# Fitting a minibinder to the loops of dihydroneopterin aldolase

How does a small protein hold on to a surface that mixes positive charge with exposed hydrocarbon? This site on 7,8-dihydroneopterin aldolase, from an Acidobacteriota bacterium, sets arginines and lysines beside leucine, proline and alanine, mostly in loops. A partner has to cover the greasy parts without leaving the charges stranded.

The target, possibly one domain of the full protein: MGDAGLEPAFFLARPSSIESVEREAAVPGREREERITLSGIKLRPRIGVSPGERRLPQPCEADVTLWGDFQAAARADALDQTVDYSAVLARVESTANSREYNLIETLARAIARAVLEAFPVRRVEVRLRKRPASLKARIDFVEVVLEEN

The starting binder, 94 residues long: NEYVSLEIDPETGIVEIFLEVERDGKIYTTVIYYMIKKNKFFVQLNGGDIEEVTYDEAIKILKEAAEKFGPDGRKAVYKKIELLKKLVAEHNKQ

Backbone model:
């Protein structure tokens, strides 16, 4: 009875030819959802659909999540084998400050693309929050969530 | 439903005064921005565009908006007006 839960190897009782040496080495389970999040990034972009709004820096906040293979860096405890999150933050800030934006969706996608292009990650999610001042009494913020891969 | 606030953004030094009142089924909002470093004022009425105004115009707008509030809300608006005046006076001593 306890031996029924013996070994995960028992699940290999019927391996297929698909699990040849090369195919088994490419098992996708090793890429599971390891991620790093930079949370609560304070941004002050010039953003809004009206010219007056773009004259003022608008308080925004972002979370940026990166997916990639971080196992080698963790095993070696080596900074040069992982993503430099200070550099990611600088890229996010420079993107937000590089131009005026009309829509928060546009800014969020610009951030996601800039980070994906600049760093060795396979997927980037951006959560971008803006509180429209005129709605302050009724909502905390508007949030867009999007990703690039 | 009455809402009165004054906040200062530590990243930019911009003062935001926000007023909201519901009257006759309509919601009225007034936002005054004061850029302390530039000594400039802006207004946004009812979610419209943000327009530059003078100090005196900003004070007048706040006082006019206060008239839609009940007694307690009006007192709260005037407390924010007095705080704004103090912030402006501190800048003008430069």
């Amino acid at each position: 009875m306890g031996d029924a839960g013996l070994e995960p190897a028992f699940f290999l009782a019927r391996p297929s030819s698909i699990e040849s040496v090369e195919r088994e080495a490419a098992v996708p389970g090793r890429e599971r959802e390891e991620r790093i999040t930079l949370s609560g990034i304070k941004l002050r972009p010039r953003i809004g659909v009206s010219p007056g709004e773009r004259r003022l820096p608008q308080p925004c906040e972002a979370d940026v999540t990166l997916w990639g293979d971080f196992q080698a860096a963790a095993r070696a405890d080596a900074l040069d084998q992982t993503v430099d999150y200070s550099a990611v933050l600088a890229r996010v800030e420079s993107t937000a400050n590089s131009r005026e934006y009309n829509l928060i969706e546009t800014l969020a996608r610009a951030i996601a693309r800039a980070v994906l292009e600049a760093f060795p990650v396979r997927r980037v999610e951006v959560r971008l929050r803006k509180r429209p001042a005129s709605l302050k009494a009724r909502i905390d913020f508007v949030e867009v969530v999007l990703e690039e891969n | 439903n009455e809402y009165v606030s004054l906040e200062i953004d530590p990243e930019t030094g911009i003062v935001e005064i926000f007023l909201e009142v519901e009257r006759d089924g309509k919601i009225y909002t007034t936002v005054i921005y004061y850029m302390i470093k530039k000594n400039k004022f802006f207004v946004q009425l009812n979610g419209g565009d943000i327009e530059e105004v003078t100090y005196d115009e900003a004070i007048k707008i706040l006082k006019e908006a206060a008239e839609k509030f009940g007694p307690d809300g009006r007192k709260a608006v005037y407390k924010k007006i007095e705080l704004l005046k103090k912030l402006v006076a501190e800048h003008n001593k430069q």

Every structure here, and every verdict on whether binding rises, falls or holds, is computed rather than measured. Each design is made from the running best and compared with it, beginning with the starting binder.

## The loop at binder position 50 and the second strand

Would p.Ile50Ala bind better or worse than the running best? Far worse, the prediction says. The binder's Ile50 rests against target Gly52, Glu53 and Leu56, on and beside a short helix. Alanine reaches only Gly52, probably leaving too little hydrocarbon to fill the space, so isoleucine stays.

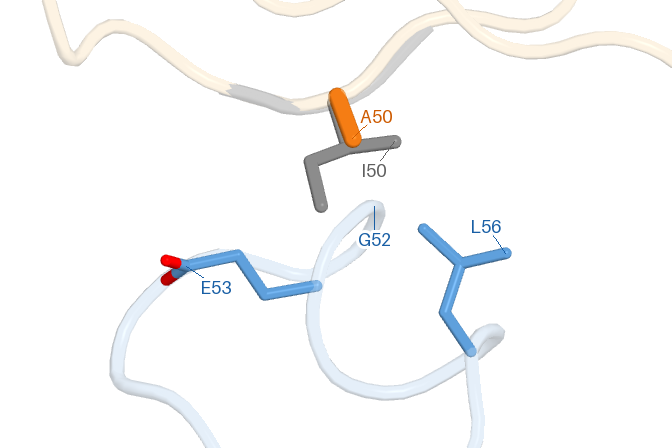
Binder p.Ile50Ala near target Gly52, Glu53 and Leu56, with the old binder laid onto the new pose, the old side chain gray, the new one orange and target residues blue. In every panel, a dashed line is a polar contact in that particular model; the description keeps to bonds found in a majority of the models.

Is binding preserved with p.Phe18Tyr? No, predicted binding is reduced. On the binder's second strand, Phe18 lies across target Ala133, Ser134, Lys136 and Ala137. Tyrosine hydrogen-bonds to the Ala133 backbone but packs only against Lys136, and binder Val31 loses Ala133. The new bond apparently fails to repay the lost packing, and phenylalanine remains.

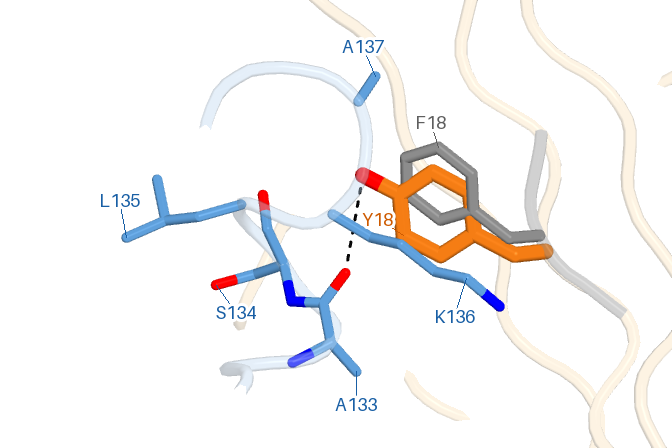
Binder p.Phe18Tyr beside the target loop from Ala133 to Ala137.

Does p.Phe18Leu bind more tightly or more loosely? Neither; it is predicted to bind about as well, and is not adopted. Leucine also packs only against target Lys136, which loses its hydrogen bond to binder Ser5. However, binder Glu16 and Tyr33 now meet target Ala133, and binder Thr29 meets target Ser134, so neighbors may be compensating for the smaller side chain.

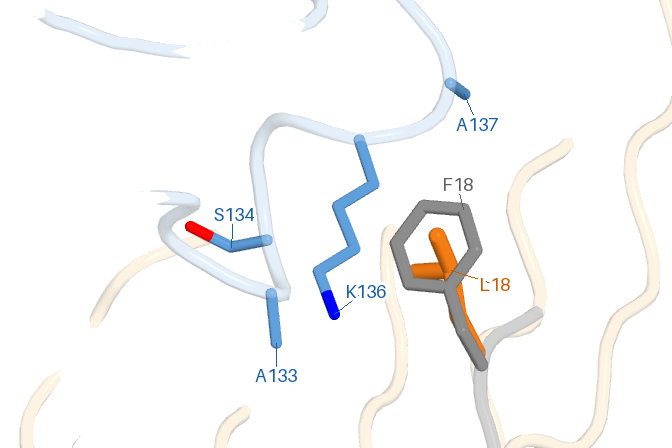
Binder p.Phe18Leu with target Ala133, Ser134, Lys136 and Ala137.

Is it true that p.Gly47Asn/p.Asp49Pro would impair recognition? True, as modelled, and the pair is discarded. Binder loop position 47 only grazes target Ser134 either way. Binder Asp49 hydrogen-bonds to target Ser50 and the Gly52 backbone, which proline's side chain cannot do. Farther off, binder Glu20 and Ile27 let go of target Arg138. Either mutation could be responsible.

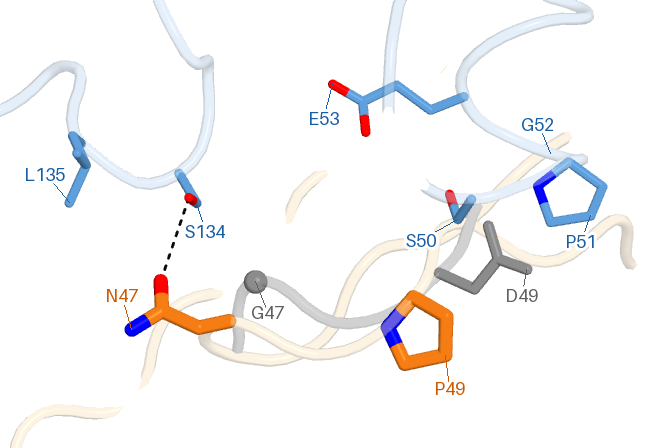
Binder p.Gly47Asn/p.Asp49Pro with target Ser50 through Glu53, Ser134 and Leu135.

Would p.Ile50Val strengthen the grip? Yes, predicted binding strengthens, making this the running best. Valine keeps target Gly52 and Glu53, and its backbone gains a hydrogen bond to target Ser50. It gives up target Leu56, but binder Ile14 moves there from target Pro57. Valine may be short enough to let the loop settle while retaining the branched bulk that alanine lacks.

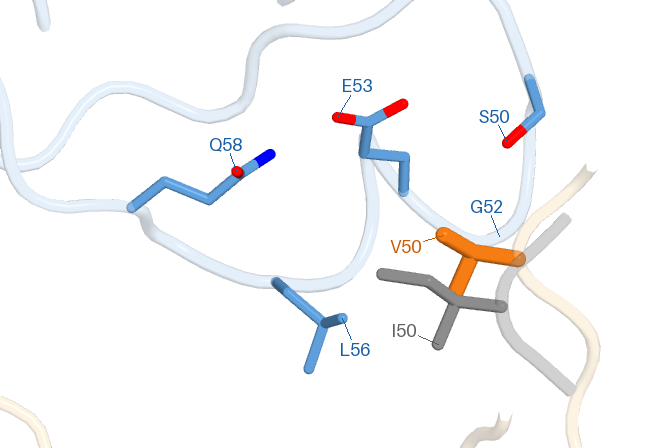
Binder p.Ile50Val among target Ser50, Gly52, Glu53, Leu56 and Gln58.

## The sheet facing target Arg55, Leu56 and Arg138

Does p.Phe42Ser leave binding unchanged? No, computed binding drops sharply, and the design is dropped. Phe42, on the binder's fourth strand, covers target Arg55 and Leu56, whereas serine makes no lasting contact. Binder Val50 also loses its backbone hydrogen bond. A small polar group seems a poor cover for this patch.

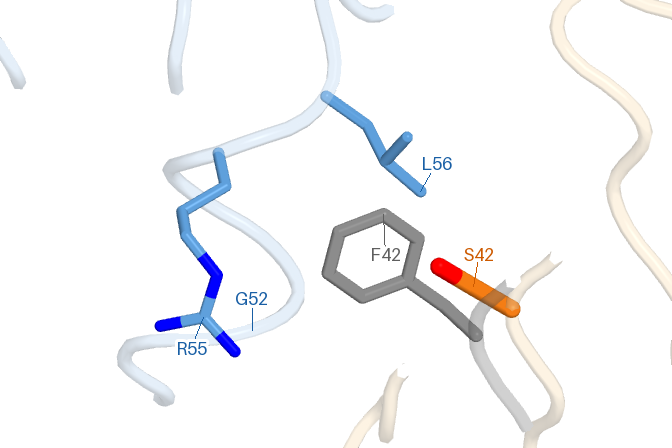
Binder p.Phe42Ser opposite target Gly52, Arg55 and Leu56.

Would p.Glu20Tyr bind better or worse? The prediction is far worse, so glutamate stays. In the running best, the binder's second-strand Glu20 only brushes target Ser134, Ala137 and Arg138. Tyrosine packs against the last two, but binder Ser5 loses its hydrogen bond to target Lys136 and binder Glu7 its salt bridge to target Arg131. The ring may nudge the sheet out of position, and it removes a negative charge from a positive neighborhood.

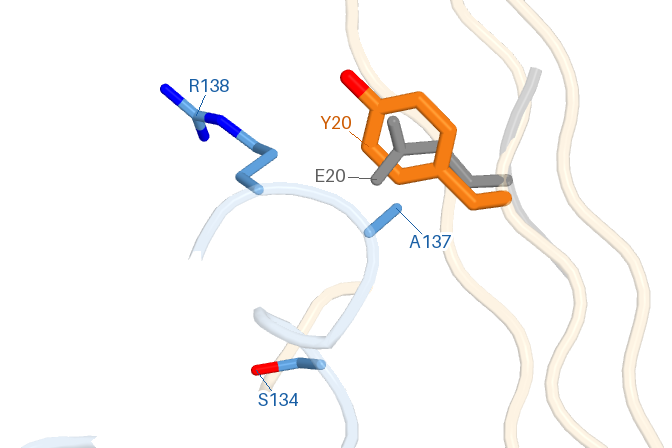
Binder p.Glu20Tyr near target Ser134, Ala137 and Arg138.

Is binding preserved with p.Tyr33Trp/p.Lys40Glu? Preserved and improved, by prediction, and both mutations enter the running best. On the binder's third strand, tryptophan keeps tyrosine's contact with target Leu56 and extends to target Ala133. On the fourth, glutamate replaces a lysine that sat close to the like-charged target Arg55, forming a salt bridge instead. Both make chemical sense, but the credit cannot be divided.

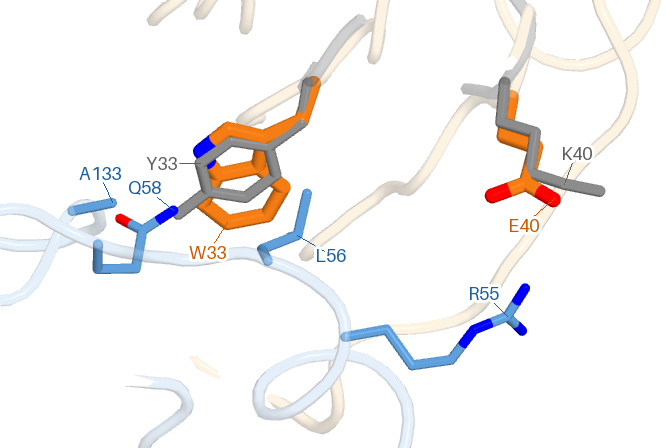
Binder p.Tyr33Trp/p.Lys40Glu with target Arg55, Leu56, Gln58 and Ala133.

## Binder loops and the edges of the site

Does p.Thr54Ser bind more tightly or more loosely? Neither; predicted binding is about equal, and threonine stays. This binder loop position has no stable contact with the target in either form, so losing a methyl group plausibly costs little. Elsewhere, binder Thr12 regains a contact with target Arg44.

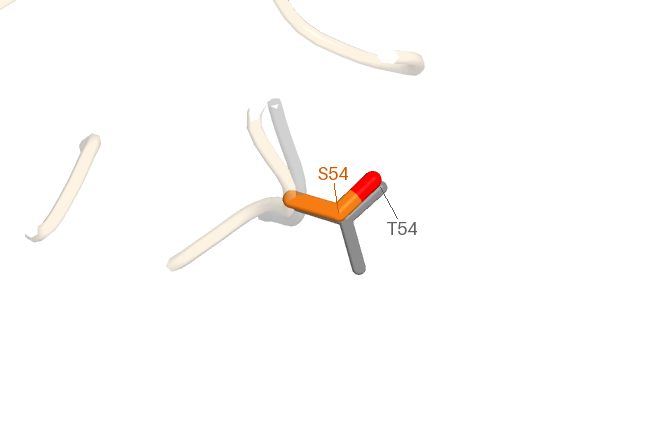
Binder p.Thr54Ser, with no target residue near enough to draw.

Is it true that p.Glu11Met would impair recognition? Not true; predicted recognition improves, and this becomes the running best. The binder's loop residue Glu11 packs and forms a salt bridge with target Arg44. Methionine gives up the charge but lies against both Arg44 and target Lys42, while binder Thr12 picks up target Arg44 and binder Ile14 target Pro57. Lysine and arginine have long hydrocarbon stems, and covering them may be worth more here, since binder Asp9 already pairs with Arg44.

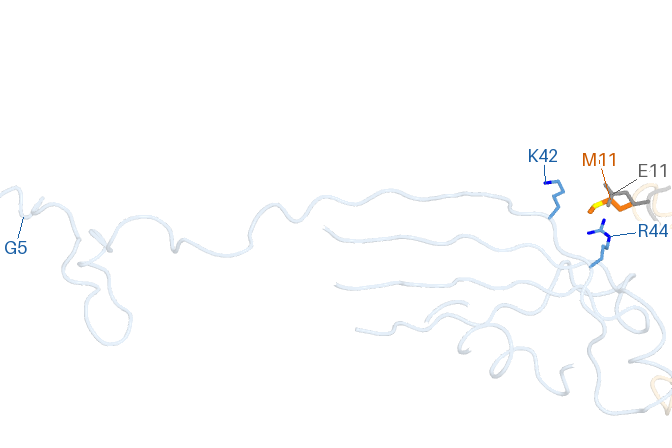
Binder p.Glu11Met with target Gly5, Lys42 and Arg44.

Would p.Thr29Val strengthen the grip? No, modelled binding stays roughly where it was, and the mutation is left behind. Swapping a hydroxyl for a methyl on the binder's third strand turns a glancing touch on target Ser134 into packing, and binder Ile14 gains target Leu56. The extra contact brings no evident benefit.

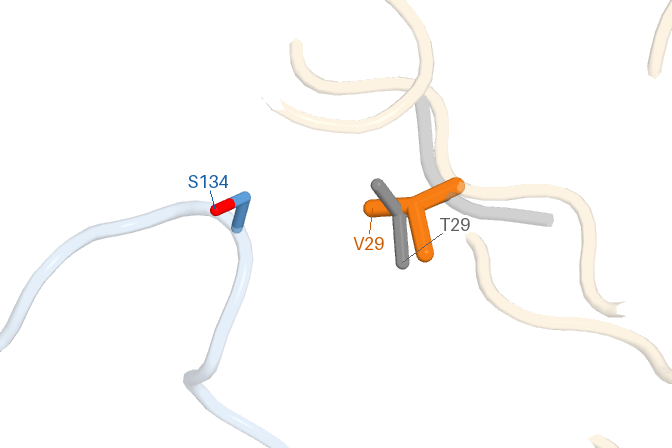
Binder p.Thr29Val beside target Ser134.

Does p.Ser5Ala/p.Ile27Phe leave binding unchanged? Essentially yes, as computed, and neither is kept. Alanine on the binder's first strand cannot make serine's hydrogen bond to target Lys136, while phenylalanine on the third rests on target Arg138 as isoleucine did. Both positions look tolerant, though opposing effects could cancel.

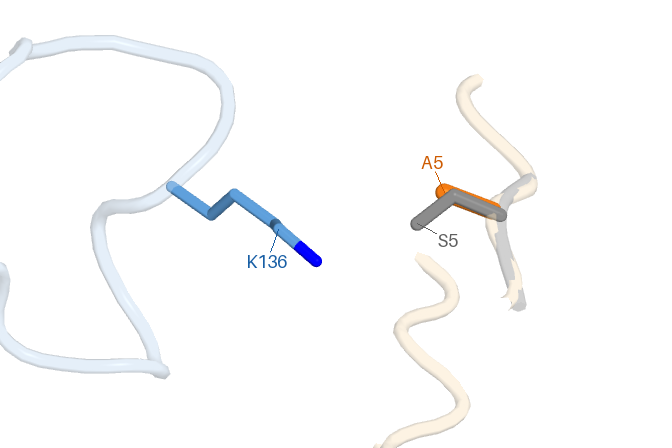
Binder p.Ser5Ala next to target Lys136.

## Across the sheet, from target Leu56 to Arg44 and Lys136

Would p.Phe42Val bind better or worse? Worse, by prediction, so phenylalanine holds its place. Valine loses target Arg55 and scarcely reaches target Leu56, and binder Asp49 slips off target Ser50. The penalty is milder than with serine, suggesting that this position needs reach as well as hydrophobicity.

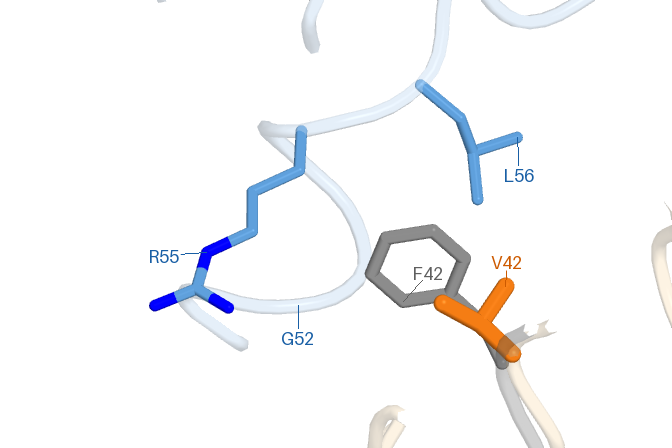
Binder p.Phe42Val opposite target Gly52, Arg55 and Leu56.

Is binding preserved with p.Asp9Asn/p.Phe18Gln? No, predicted binding is greatly reduced, and the pair is rejected. Asparagine removes the charge that binder Asp9 offers target Arg44, and glutamine puts a polar amide where binder Phe18 covered target Ser134, Lys136 and Ala137. The complex cannot be modelled reliably, so the new contacts are unknown, as is each mutation's share of the loss.

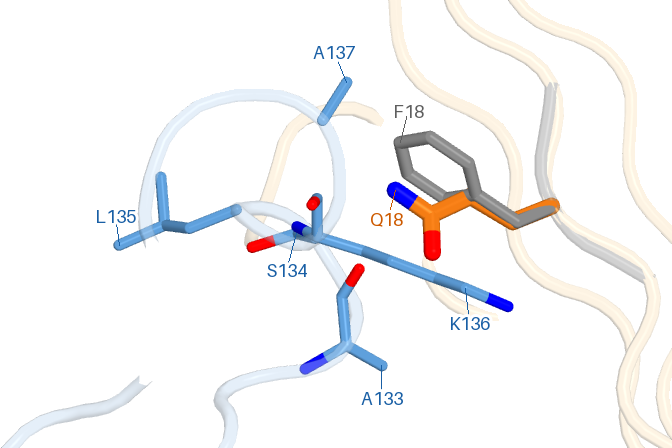
Binder p.Phe18Gln beside target Ala133 through Ala137, with the variant laid onto the earlier design's pose.

Does p.Asp9Glu bind more tightly or more loosely? More loosely, the prediction says, and aspartate stays. On the binder's first strand, glutamate keeps both the packing and the salt bridge with target Arg44 and adds target Pro59. These contacts do not explain the decline, although a longer side chain may cost more to hold still.

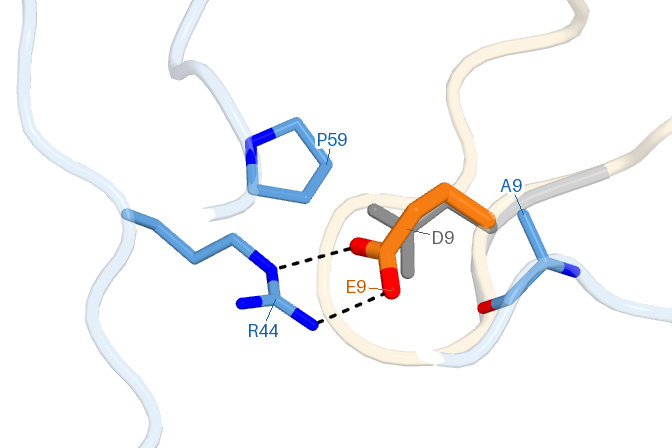
Binder p.Asp9Glu near target Ala9, Arg44 and Pro59, with the old binder laid onto the new pose.

Is it true that p.Glu7Ala would impair recognition? Not true; predicted recognition holds steady, and the running best stands. The binder's first-strand Glu7 forms a salt bridge with target Lys136, which alanine hardly touches. Binder Glu16 pairs with the same lysine, perhaps making this bridge dispensable.

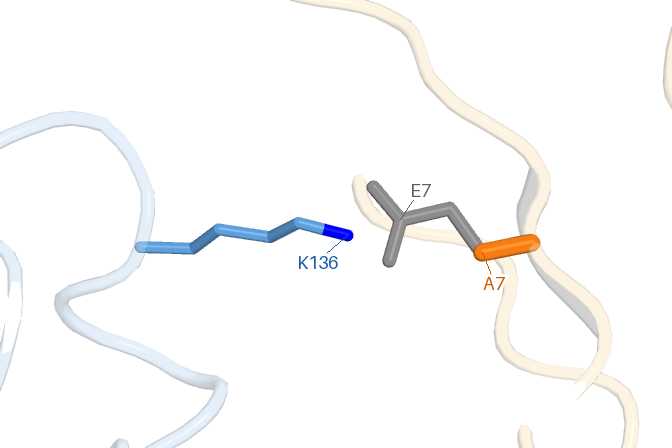
Binder p.Glu7Ala next to target Lys136.

Would p.Tyr3Met/p.Phe42Met strengthen the grip? No, computed binding stays about level, and the pair is not adopted. Met3, on the binder's first strand, keeps tyrosine's contact with target Ala137 and adds target Lys136. Binder Met42 covers target Arg55 and Leu56 as phenylalanine did, plus target Gly52. This fits a need for length at position 42, though that mutation is not tested alone.

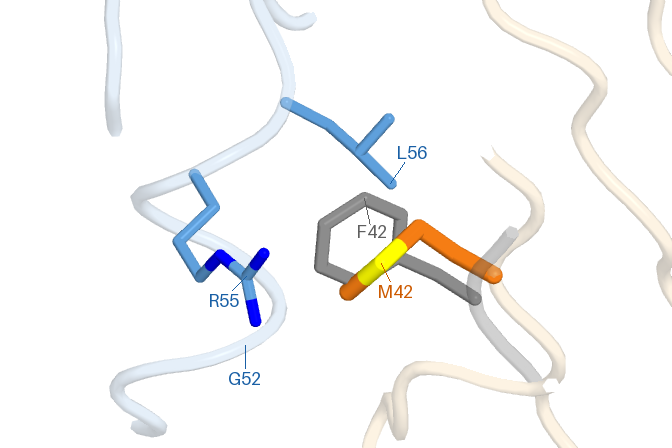
Binder p.Phe42Met opposite target Gly52, Arg55 and Leu56.

Does p.Met11Trp/p.Phe18Tyr leave binding unchanged? No, predicted binding falls steeply, and the pair is set aside. Binder Trp11 meets target Lys42 and Arg44 as methionine did, but binder Asp9 stops packing on Arg44 and binder Ile14 leaves target Pro57. Binder Tyr18 keeps phenylalanine's contacts, adds target Ala133 and hydrogen-bonds to the target's Ser134 backbone. Tyrosine was also unfavorable alone, but its ample contacts here offer no explanation, and the bulky tryptophan may contribute.

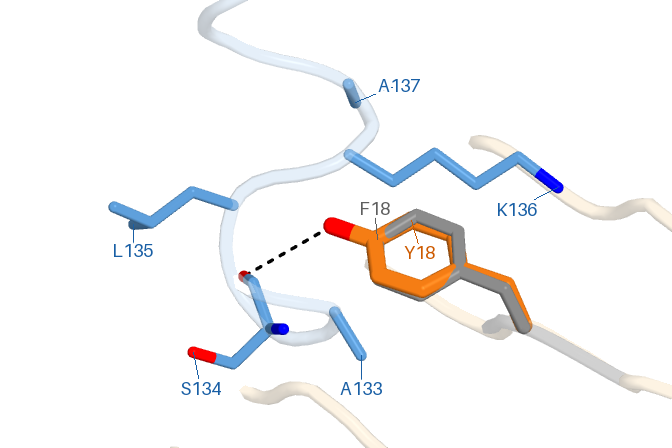
Binder p.Phe18Tyr beside target Ala133 through Ala137.

## The whole interface

The best design carries p.Glu11Met/p.Tyr33Trp/p.Lys40Glu/p.Ile50Val. Its interface is modelled with confidence, and it is predicted to bind far better than the starting binder.

Its sequence: NEYVSLEIDPMTGIVEIFLEVERDGKIYTTVIWYMIKKNEFFVQLNGGDVEEVTYDEAIKILKEAAEKFGPDGRKAVYKKIELLKKLVAEHNKQ

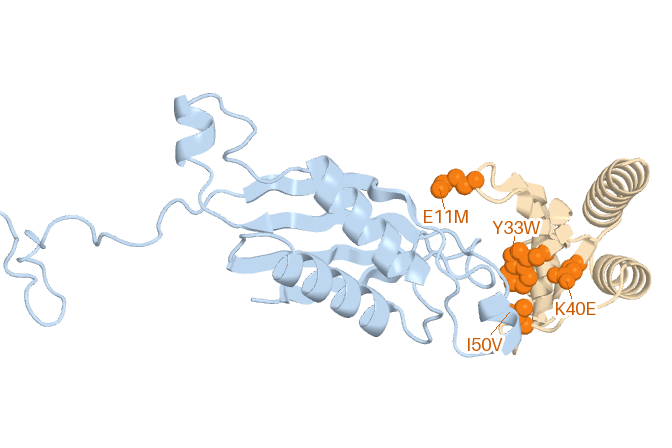
The final complex, with the target pale blue, the binder pale orange and side chains that differ from the start as orange spheres.

The predictions favor well-fitted hydrophobic side chains at the main contacts. Binder position 42 needs a long nonpolar group over target Arg55 and Leu56, either phenylalanine or possibly methionine. Position 50 does best with valine against target Gly52 and Glu53. Position 18 suits phenylalanine or leucine against the loop around target Lys136, and position 11 suits methionine along target Lys42 and Arg44.

They also favor acids in particular places: binder Asp9 at target Arg44, and binder Glu40 at target Arg55, the latter together with binder Trp33 spanning target Leu56 and Ala133. Binder positions 7, 29 and 54 appear more forgiving.

The changes to avoid, by these predictions, are serine or valine at binder position 42, alanine at 50, tyrosine at 18 or 20, glutamate at 9, and the combination of asparagine at 47 with proline at 49. On this surface, an added contact is no guarantee of better predicted binding.